Residue replacements in a nanobody modelled against a Terasakiella response regulator

The target was a response regulator transcription factor from Terasakiella sp. A23.

Target sequence, possibly a single domain of the protein: MIRPRILIVEDTQSIRMMAASIVETLGGKVVGVANDGIEAEEKFLKHKPDLTLLDIEMPNRNGIDTLSTLLNIQGDAKIVMLTAVGDISVAERCIRLGACGYLMKDFQSPEFKDGLKQLLDTA

Starting nanobody (VHH), numbered sequentially like the target: QVQLQESGGGLVQAGDSLRLSCAASGRTFSFMDVGWFRQAPGKEREFVAASGVKTYYADSVKGRFTISRNNAKNTVYLQMNSLKPEDTAVYYCVALPFGLGRPVSEPESYFYWGQGTQVTVSS

A model of the two together, with the target as the first chain:
Amino acid sequence: MIRPRILIVEDTQSIRMMAASIVETLGGKVVGVANDGIEAEEKFLKHKPDLTLLDIEMPNRNGIDTLSTLLNIQGDAKIVMLTAVGDISVAERCIRLGACGYLMKDFQSPEFKDGLKQLLDTA
Amino acid sequence: QVQLQESGGGLVQAGDSLRLSCAASGRTFSFMDVGWFRQAPGKEREFVAASGVKTYYADSVKGRFTISRNNAKNTVYLQMNSLKPEDTAVYYCVALPFGLGRPVSEPESYFYWGQGTQVTVSS
């Protein structure tokens, strides 16, 4: 019913566009996109999203730093990490830092779509 | 960090019912797959039930046990009906953030484990 407002932070345009398409298909509203941590902070402040999808493997290794920056702005921010690789130790670290979820960027998988749908429904 | 605290265990007779509770502190269950494992003396940990995107039950408890959750109270429940002596075990509450694509029936999937609560079913 209410469309959660989504910020997508991903440096690769084709991946960013695919994620945005799936978010819209599953009932979210993409209110902003960012290609790095600096733009992410700007868009986060501007749009005040309900949920942020944040790529951990951005160039310059900024995903975890960006997570911390956004949580310093809003301590209860709902941030879900995206990764091309299901590195469990990295996922556990992000969750301990305050991320609310962690998704592999396997956009064709039912696990990704089902997981994202669940996150959108609880946002 | 998430801390999980089980309660509701005890000694009962075969055919009785018990309801186990698991309360989380730190982070909400809303963004997690949560569930139960059990371990009988001298045996390996055994999957019991999980609640997340879908609900899953081990074959040995299907139809007798029901998992449910109250996200407002940050609590998950396991209603155990028609208890049998083979249900005797320490029951562990477990949690895993959404979207990692990990099998819910594998103990290695779960990031967080409670201390366990003893359930003893006498014949």
């Amino acid at each position: 019913m209410i469309r959660p407002r989504i910020l997508i932070v991903e440096d690769t345009q084709s991946i960013r566009m695919m994620a945005a398409s799936i978010v819209e298909t599953l009932g979210g509203k993409v209110v902003g996109v960012a290609n790095d941590g600096i733009e992410a902070e700007e868009k986060f402040l501007k749009h005040k999203p309900d949920l942020t999808l944040l790529d951990i493997e951005m160039p310059n290794r900024n995903g975890i730093d960006t997570l911390s920056t956004l949580l310093n702005i809003q301590g209860d921010a709902k941030i879900v990490m995206l990764t091309a690789v299901g590195d469990i130790s990295v996922a556990e670290r992000c969750i301990r830092l305050g991320a609310c979820g962690y998704l592999m960027k396997d956009f064709q998988s039912p696990e990704f779509k089902d997981g994202l749908k669940q996150l959108l429904d609880t946002a | 960090q998430v801390q999980l605290q089980e309660s509701g265990g005890g000694l009962v007779q075969a055919g009785d019912s018990l309801r186990l509770s698991c309360a989380a502190s730190g982070r909400t269950f809303s963004f997690m797959d949560v569930g139960w494992f059990r371990q009988a003396p001298g045996k390996e940990r055994e999957f019991v039930a999980a609640s997340g995107v879908k609900t899953y039950y081990a074959d040995s408890v299907k139809g007798r046990f029901t998992i449910s959750r109250n996200n407002a109270k940050n609590t998950v429940y396991l209603q155990m009906n028609s208890l049998k002596p083979e249900d005797t075990a320490v029951y562990y509450c477990v949690a895993l953030p959404f979207g990692l694509g990990r099998p819910v029936s594998e103990p290695e999937s779960y990031f967080y484990w409670g201390q366990g609560t003893q359930v003893t079913v006498s014949s």

All structures were computed, and every effect on binding was inferred from the modelled interfaces rather than measured.

Design 1. The binder replacements F31→L in CDR1 and G99→L in CDR3 were predicted to destabilize the complex relative to the starting nanobody, which served as the first working design. One exchanged an aromatic ring for a smaller aliphatic group, and the other added a side chain at a flexible glycine. Neither sequence could be placed reliably on the target, so no contacts explained the result. Both replacements were discarded.

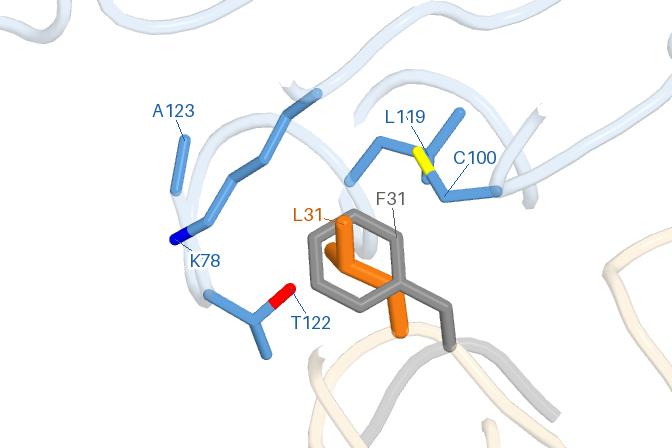
Binder replacement F31→L, with the old side chain in gray, the new one in orange, and target residues K78, C100, L119, T122 and A123 in blue. Here and below, any dashes link polar atoms that lie close in one sampled model; the text follows the consensus of the predictions, so the two can differ.

Design 2. Combining F31→M in CDR1 with P97→V and F98→L in CDR3 yielded a binder expected to grip the target less firmly than the working design. The binding mode was uncertain before and after. Two aromatic rings and the backbone constraint of a proline were removed together, and their effects could not be separated. The working design stayed as it was.

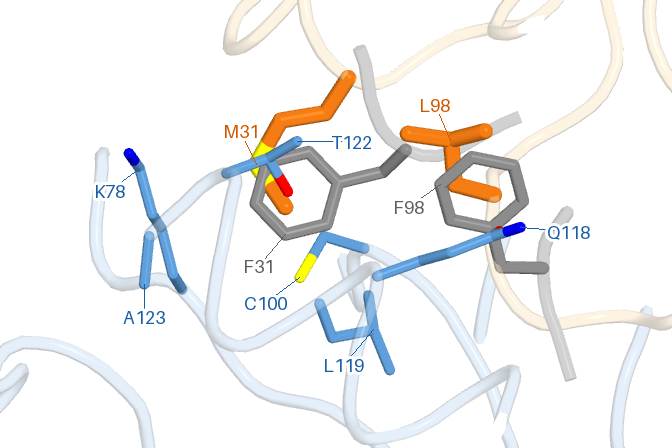
Binder replacements F31→M and F98→L beside target K78, C100, Q118, L119, T122 and A123.

Design 3. F98→Y in CDR3 left the nanobody an about equally good binder in the prediction. Tyrosine preserved the aromatic ring and added a hydroxyl group. That addition appeared to be tolerated, although the complex remained too uncertain to show what surrounded it. The replacement was not carried forward.

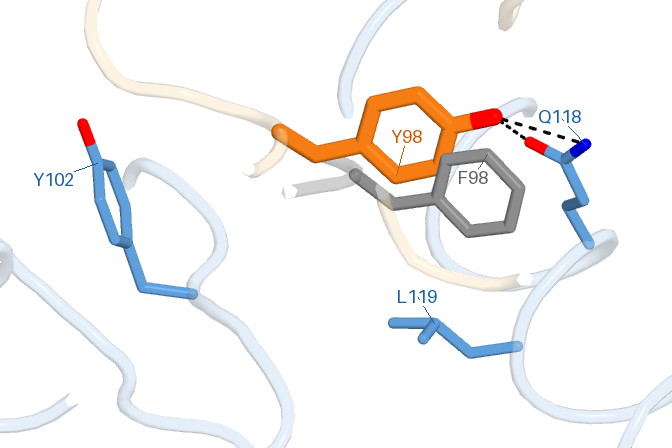
Binder replacement F98→Y with target Y102, Q118 and L119.

Design 4. G101→H in the binder's CDR3 was evaluated next, and the resulting nanobody was modelled to bind about as tightly as the working design. Adding a polar imidazole ring where there had been no side chain did not settle the binder into a definite orientation, so no partner could be assigned to it. Glycine was retained.

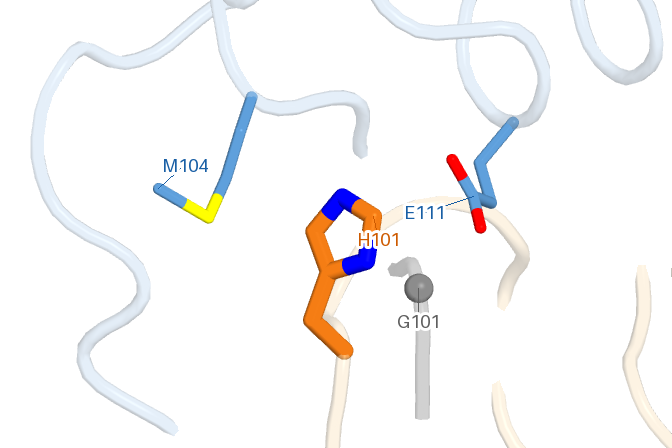
Binder replacement G101→H with target M104 and E111.

Design 5. For the binder carrying V53→A in CDR2 with P97→F and R102→P in CDR3, the computed binding was worse. These replacements shortened a hydrophobic side chain, removed a positive charge and moved a proline from one part of CDR3 to another. The loop may have changed shape as a result, but neither complex was defined well enough to test that inference. None was kept.

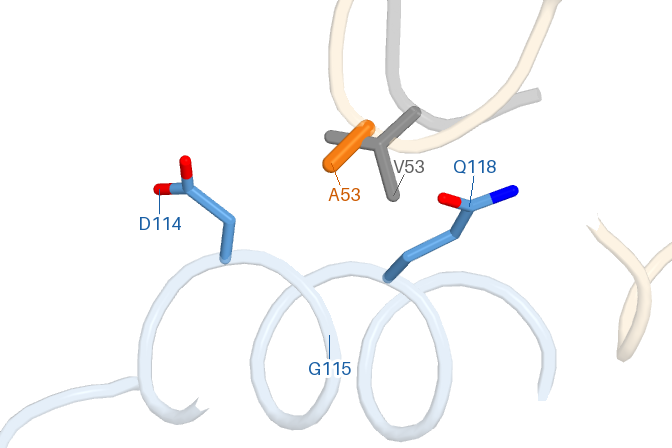
Binder replacement V53→A with target D114, G115 and Q118.

Design 6. For V53→S in the binder's CDR2, the predicted outcome was essentially no change in affinity. A small polar side chain took the place of a branched hydrophobic one, and the binder's placement stayed unresolved. The result suggested that valine contributed little in this background, and the working design was left unaltered.

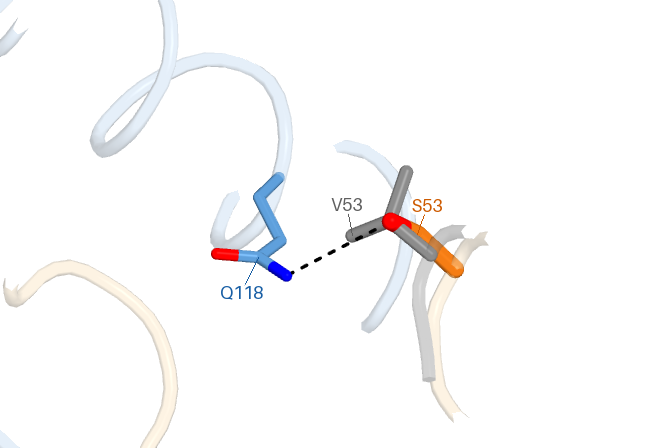
Binder replacement V53→S near target Q118, with the old binder superimposed on the new pose.

Design 7. Together, F31→L in CDR1, V53→Y in CDR2 and R102→Y in CDR3 of the binder destabilized the modelled complex. Two aromatic rings were added while the one at position 31 was removed, so a higher aromatic content in the loops was not in itself sufficient. No trustworthy contacts were available to explain the decline, and the design was dropped.

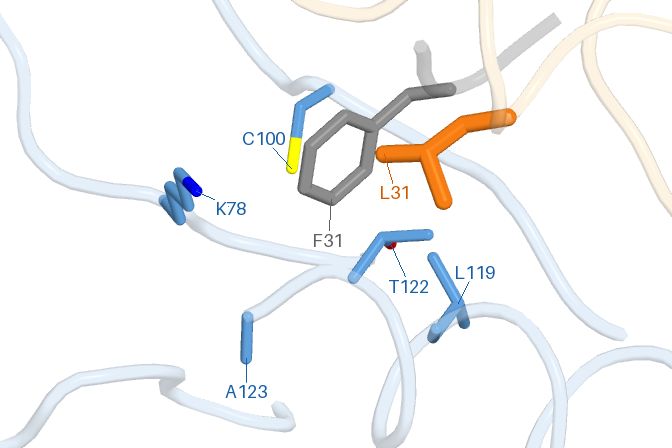
Binder replacement F31→L with target K78, C100, L119, T122 and A123.

Design 8. R27→Y in CDR1 yielded a binder predicted to hold the target about as firmly as the working design. Exchanging a long, positively charged side chain for a neutral aromatic one revealed no preference between them, and neither gave a dependable binding geometry. Arginine remained in the working design.

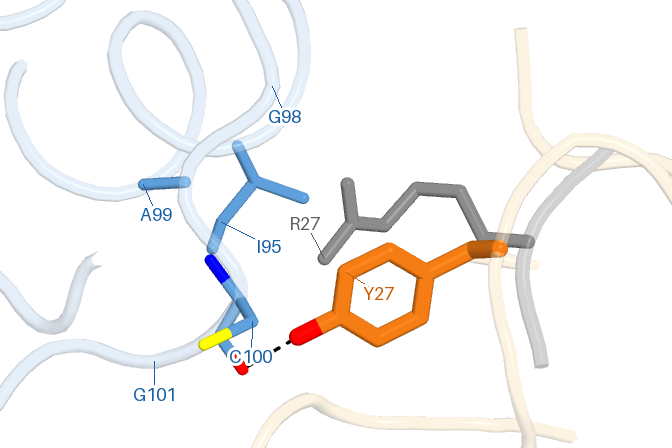
Binder replacement R27→Y with target I95, G98, A99, C100 and G101.

Design 9. F31→I in CDR1 and F98→W in CDR3 left the nanobody a weaker predicted binder. One phenylalanine became a β-branched aliphatic residue and the other a larger aromatic one. Either the loss of a ring or the added bulk could have been responsible, and the poorly determined complexes did not distinguish the two. Both phenylalanines were retained.

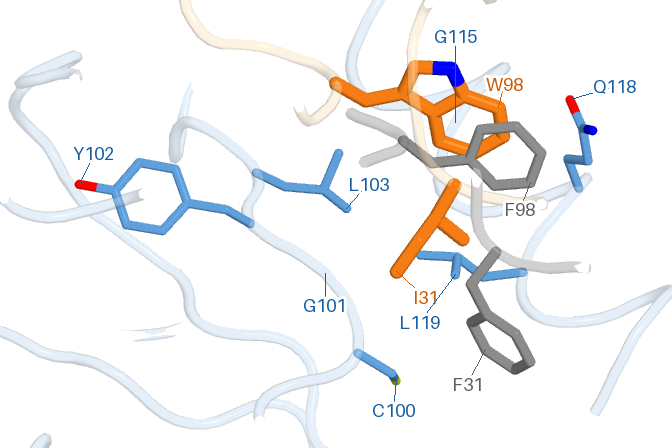
Binder replacements F31→I and F98→W with target C100, G101, Y102, L103, G115, Q118 and L119.

Design 10. When F111→W in CDR3 was evaluated alone, the nanobody was predicted to bind more tightly than the working design. With phenylalanine, the binder had no reliable position on the target. With tryptophan it took up a defined one, in which W111 packed against the target's helical residues E92, I95 and R96. These lay within about one turn on the same helix face, and the larger indole ring probably covered I95 and the aliphatic portions of the two charged side chains better than a phenyl ring could. This became the working design.

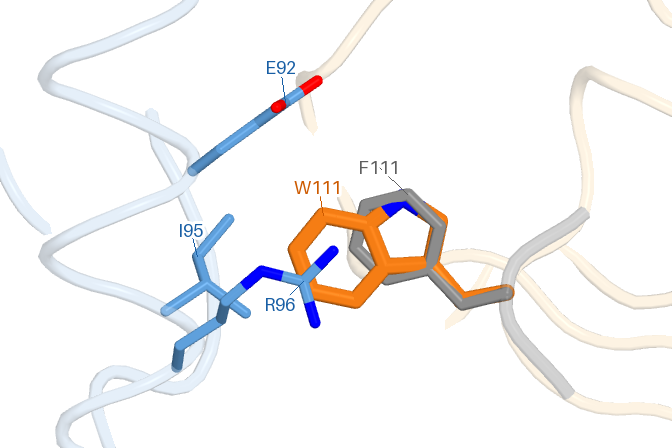
Binder replacement F111→W with target E92, I95 and R96, the old binder being superimposed on the new pose.

Design 11. For the variant with L100→V and G101→N in the binder's CDR3, the modelled interface bound better. Binder L100 had packed against target I95, whereas V100 only grazed target E92, I95 and Y102. Binder G101 had made no consistent contact, and N101 merely brushed target Y102. The more substantial gains were elsewhere: binder F31 came to rest on target T122, binder F98 packed against target Y102, and the backbone of binder G99 formed a hydrogen bond to that same tyrosine. In exchange, the binder lost a hydrogen bond from its S30 backbone to target T122 and the packing of F98 on target Q118. The benefit therefore seemed indirect, perhaps arising from a reseating of CDR3 against the target strand bearing Y102. Neither replacement could be credited alone, and both entered the working design.

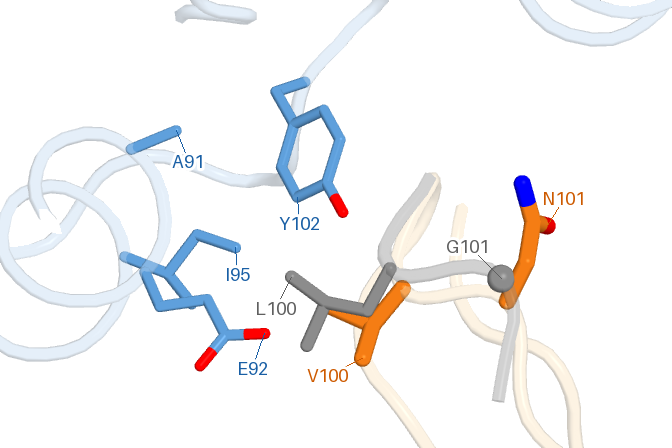
Binder replacements L100→V and G101→N with target A91, E92, I95 and Y102.

Design 12. For F31→L in CDR1, V53→T in CDR2 and F98→L in CDR3, the predicted outcome was a large loss of affinity. In the working design, binder F31 packed against target L51, K78, C100, L119 and T122. Binder F98 lay against target G101, Y102, L103, G115 and L119 and shared a main-chain hydrogen bond with Y102, while binder V53 made only glancing contact with target Q118. After the replacements, the nanobody could no longer be positioned with confidence. Leucine is hydrophobic but lacks the broad, flat face of phenylalanine, so the loss of both rings around target L119 was a plausible cause, although a role for T53 was not excluded. The design was discarded.

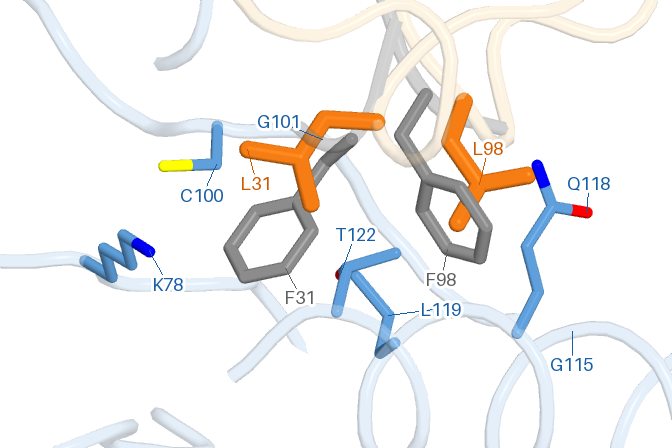
Binder replacements F98→L and F31→L with target K78, C100, G101, G115, Q118, L119 and T122.

Design 13. R27→H and S30→I in CDR1, together with V53→I in CDR2, were predicted to stabilize the complex. Binder R27 had formed hydrogen bonds to the target backbone at I95 and A99. The shorter H27 instead engaged a separate target loop, packing against D76 and hydrogen bonding to the backbone of A77. Binder I30 packed against target T122, which serine had scarcely reached, and binder I53 rested on target D114, whereas valine had only skimmed target Q118. The unchanged binder residue T28 also gained packing against target C100. The larger nonpolar side chains at positions 30 and 53 may have closed gaps along the target's C-terminal helix, but the individual contributions were not isolated. All three replacements were carried into the working design.

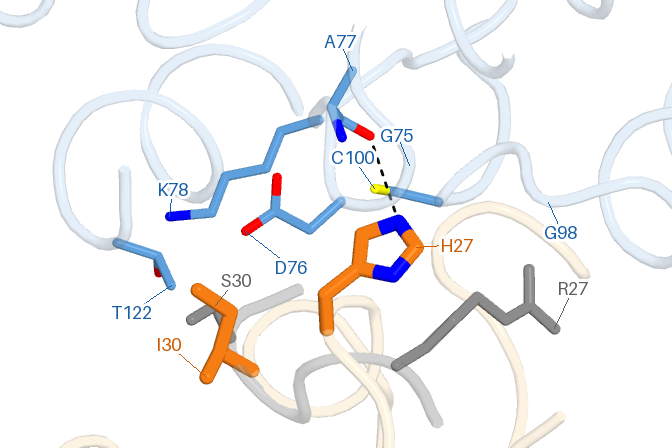
Binder replacements R27→H and S30→I with target G75, D76, A77, K78, G98, C100 and T122.

Design 14. I30→S and F31→L in CDR1, with W111→H in CDR3, yielded a binder expected to grip the target far less firmly than the working design. Beforehand, binder I30 had covered target T122, binder F31 had nestled among target K78, C100, L119, T122 and A123, and binder W111 had lain across target E92, I95 and R96. Afterwards, no dependable binding mode remained. Every new side chain was smaller, and two were more polar, so the binder probably lost nonpolar packing at two separate patches at once. The share due to each replacement was unknown, and none was kept.

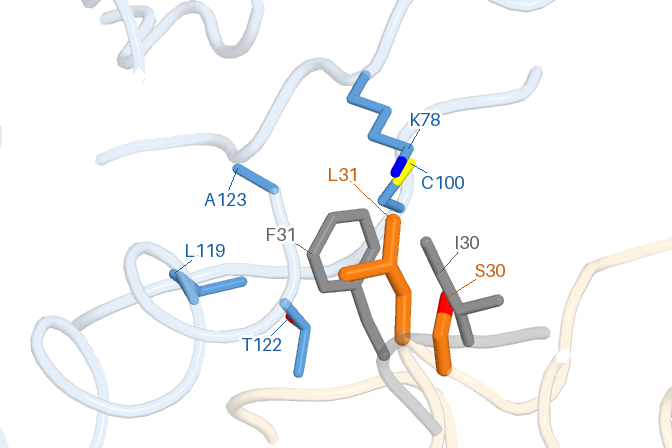
Binder replacements F31→L and I30→S with target K78, C100, L119, T122 and A123.

Design 15. F98→I in CDR3, on its own, left the nanobody a far weaker binder in the prediction. Binder I98 preserved the main-chain hydrogen bond with target Y102 and still packed against the target's helical G115 and L119. It lost, however, the packing that phenylalanine had made against target G101, Y102 and L103. The ring thus appeared to bridge the target's helix and the neighbouring strand, a span that the shorter, β-branched isoleucine did not cover despite being hydrophobic. F98 was retained.

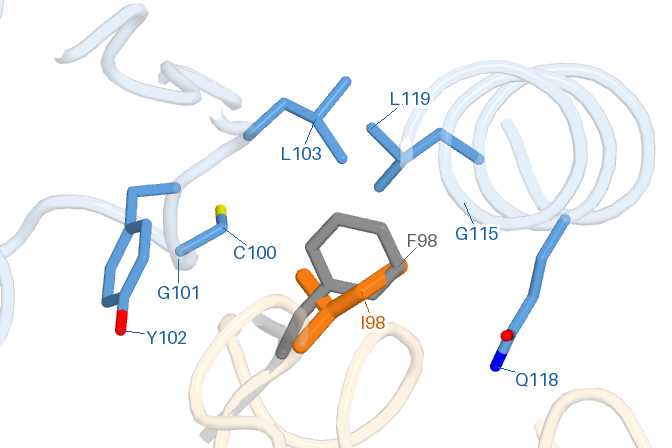
Binder replacement F98→I with target C100, G101, Y102, L103, G115, Q118 and L119.

Design 16. I53→L in CDR2 and F98→M in CDR3 were evaluated together, and the resulting nanobody was modelled to bind far more loosely than the working design. Binder L53 kept the packing on target D114 and also reached target E111. Binder M98 maintained the main-chain hydrogen bond with target Y102 and lay against target Q118 and L119, but no longer packed against target G101, Y102, L103 or G115. In CDR1, binder H27 lost its hydrogen bond to the backbone of target A77, and binder F31 lost its packing on target A123. As in design 15, a nonaromatic residue at position 98 gave up the packing on the strand, which made F98→M the likelier cause, although I53→L was not tested separately. Neither replacement was kept.

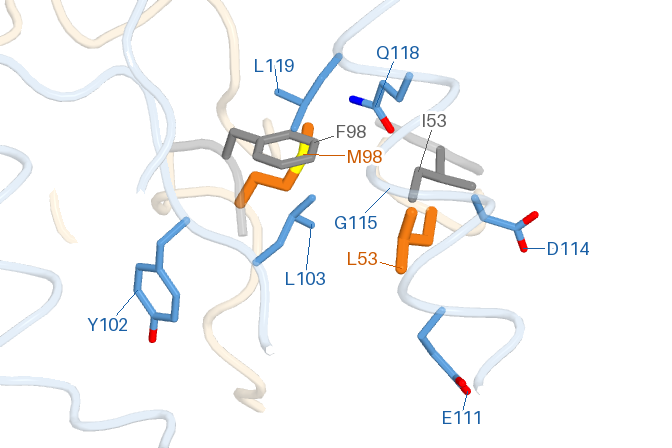
Binder replacements F98→M and I53→L with target Y102, L103, E111, D114, G115, Q118 and L119.

The best design overall was design 13, which carried R27→H, S30→I, V53→I, L100→V, G101→N and F111→W. It was predicted to bind far better than the starting nanobody, and its interface was modelled with moderate confidence.

Final sequence: QVQLQESGGGLVQAGDSLRLSCAASGHTFIFMDVGWFRQAPGKEREFVAASGIKTYYADSVKGRFTISRNNAKNTVYLQMNSLKPEDTAVYYCVALPFGVNRPVSEPESYWYWGQGTQVTVSS

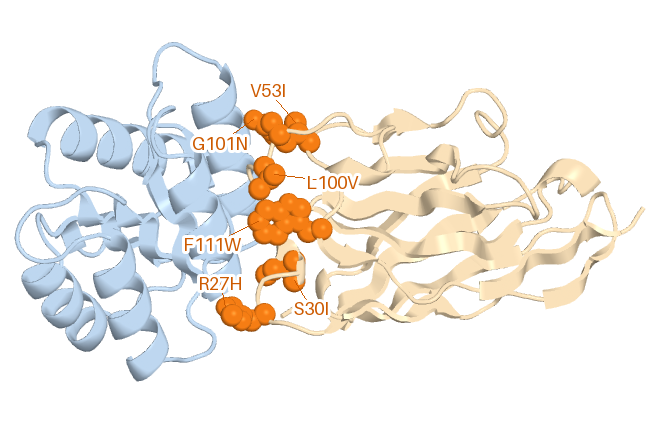
The whole final complex, with the target in pale blue, the binder in pale orange and the side chains that differ from the start as orange spheres.

For this target, the predictions favored an interface carried by aromatic side chains at binder positions 31, 98 and 111. Single replacements supported two of these. Position 111 did better with tryptophan than phenylalanine, the larger ring lying across target E92, I95 and R96. Position 98 called for a ring reaching from target G115 and L119 to Y102 and L103; phenylalanine served, and tyrosine was comparable in the starting background, the only one in which it was tried. Binder F31 occupied the site among target K78, C100, L119, T122 and A123, and every design that replaced it fared worse, though always with other replacements present. Alongside these rings, the backbones of binder F98 and G99 formed hydrogen bonds to target Y102, and binder P97 packed against target I95.

Around this core, the predictions favored two sets of binder residues, each supported only as a group. One was V100 with N101, which touched the target only lightly. The other was histidine at position 27, facing the target's D76–A77 loop, with isoleucines at positions 30 and 53 against target T122 and D114. The changes to avoid were nonaromatic residues at binder position 98 and probably at 31, even hydrophobic ones, and the simultaneous shrinking of the side chains at positions 30, 31 and 111.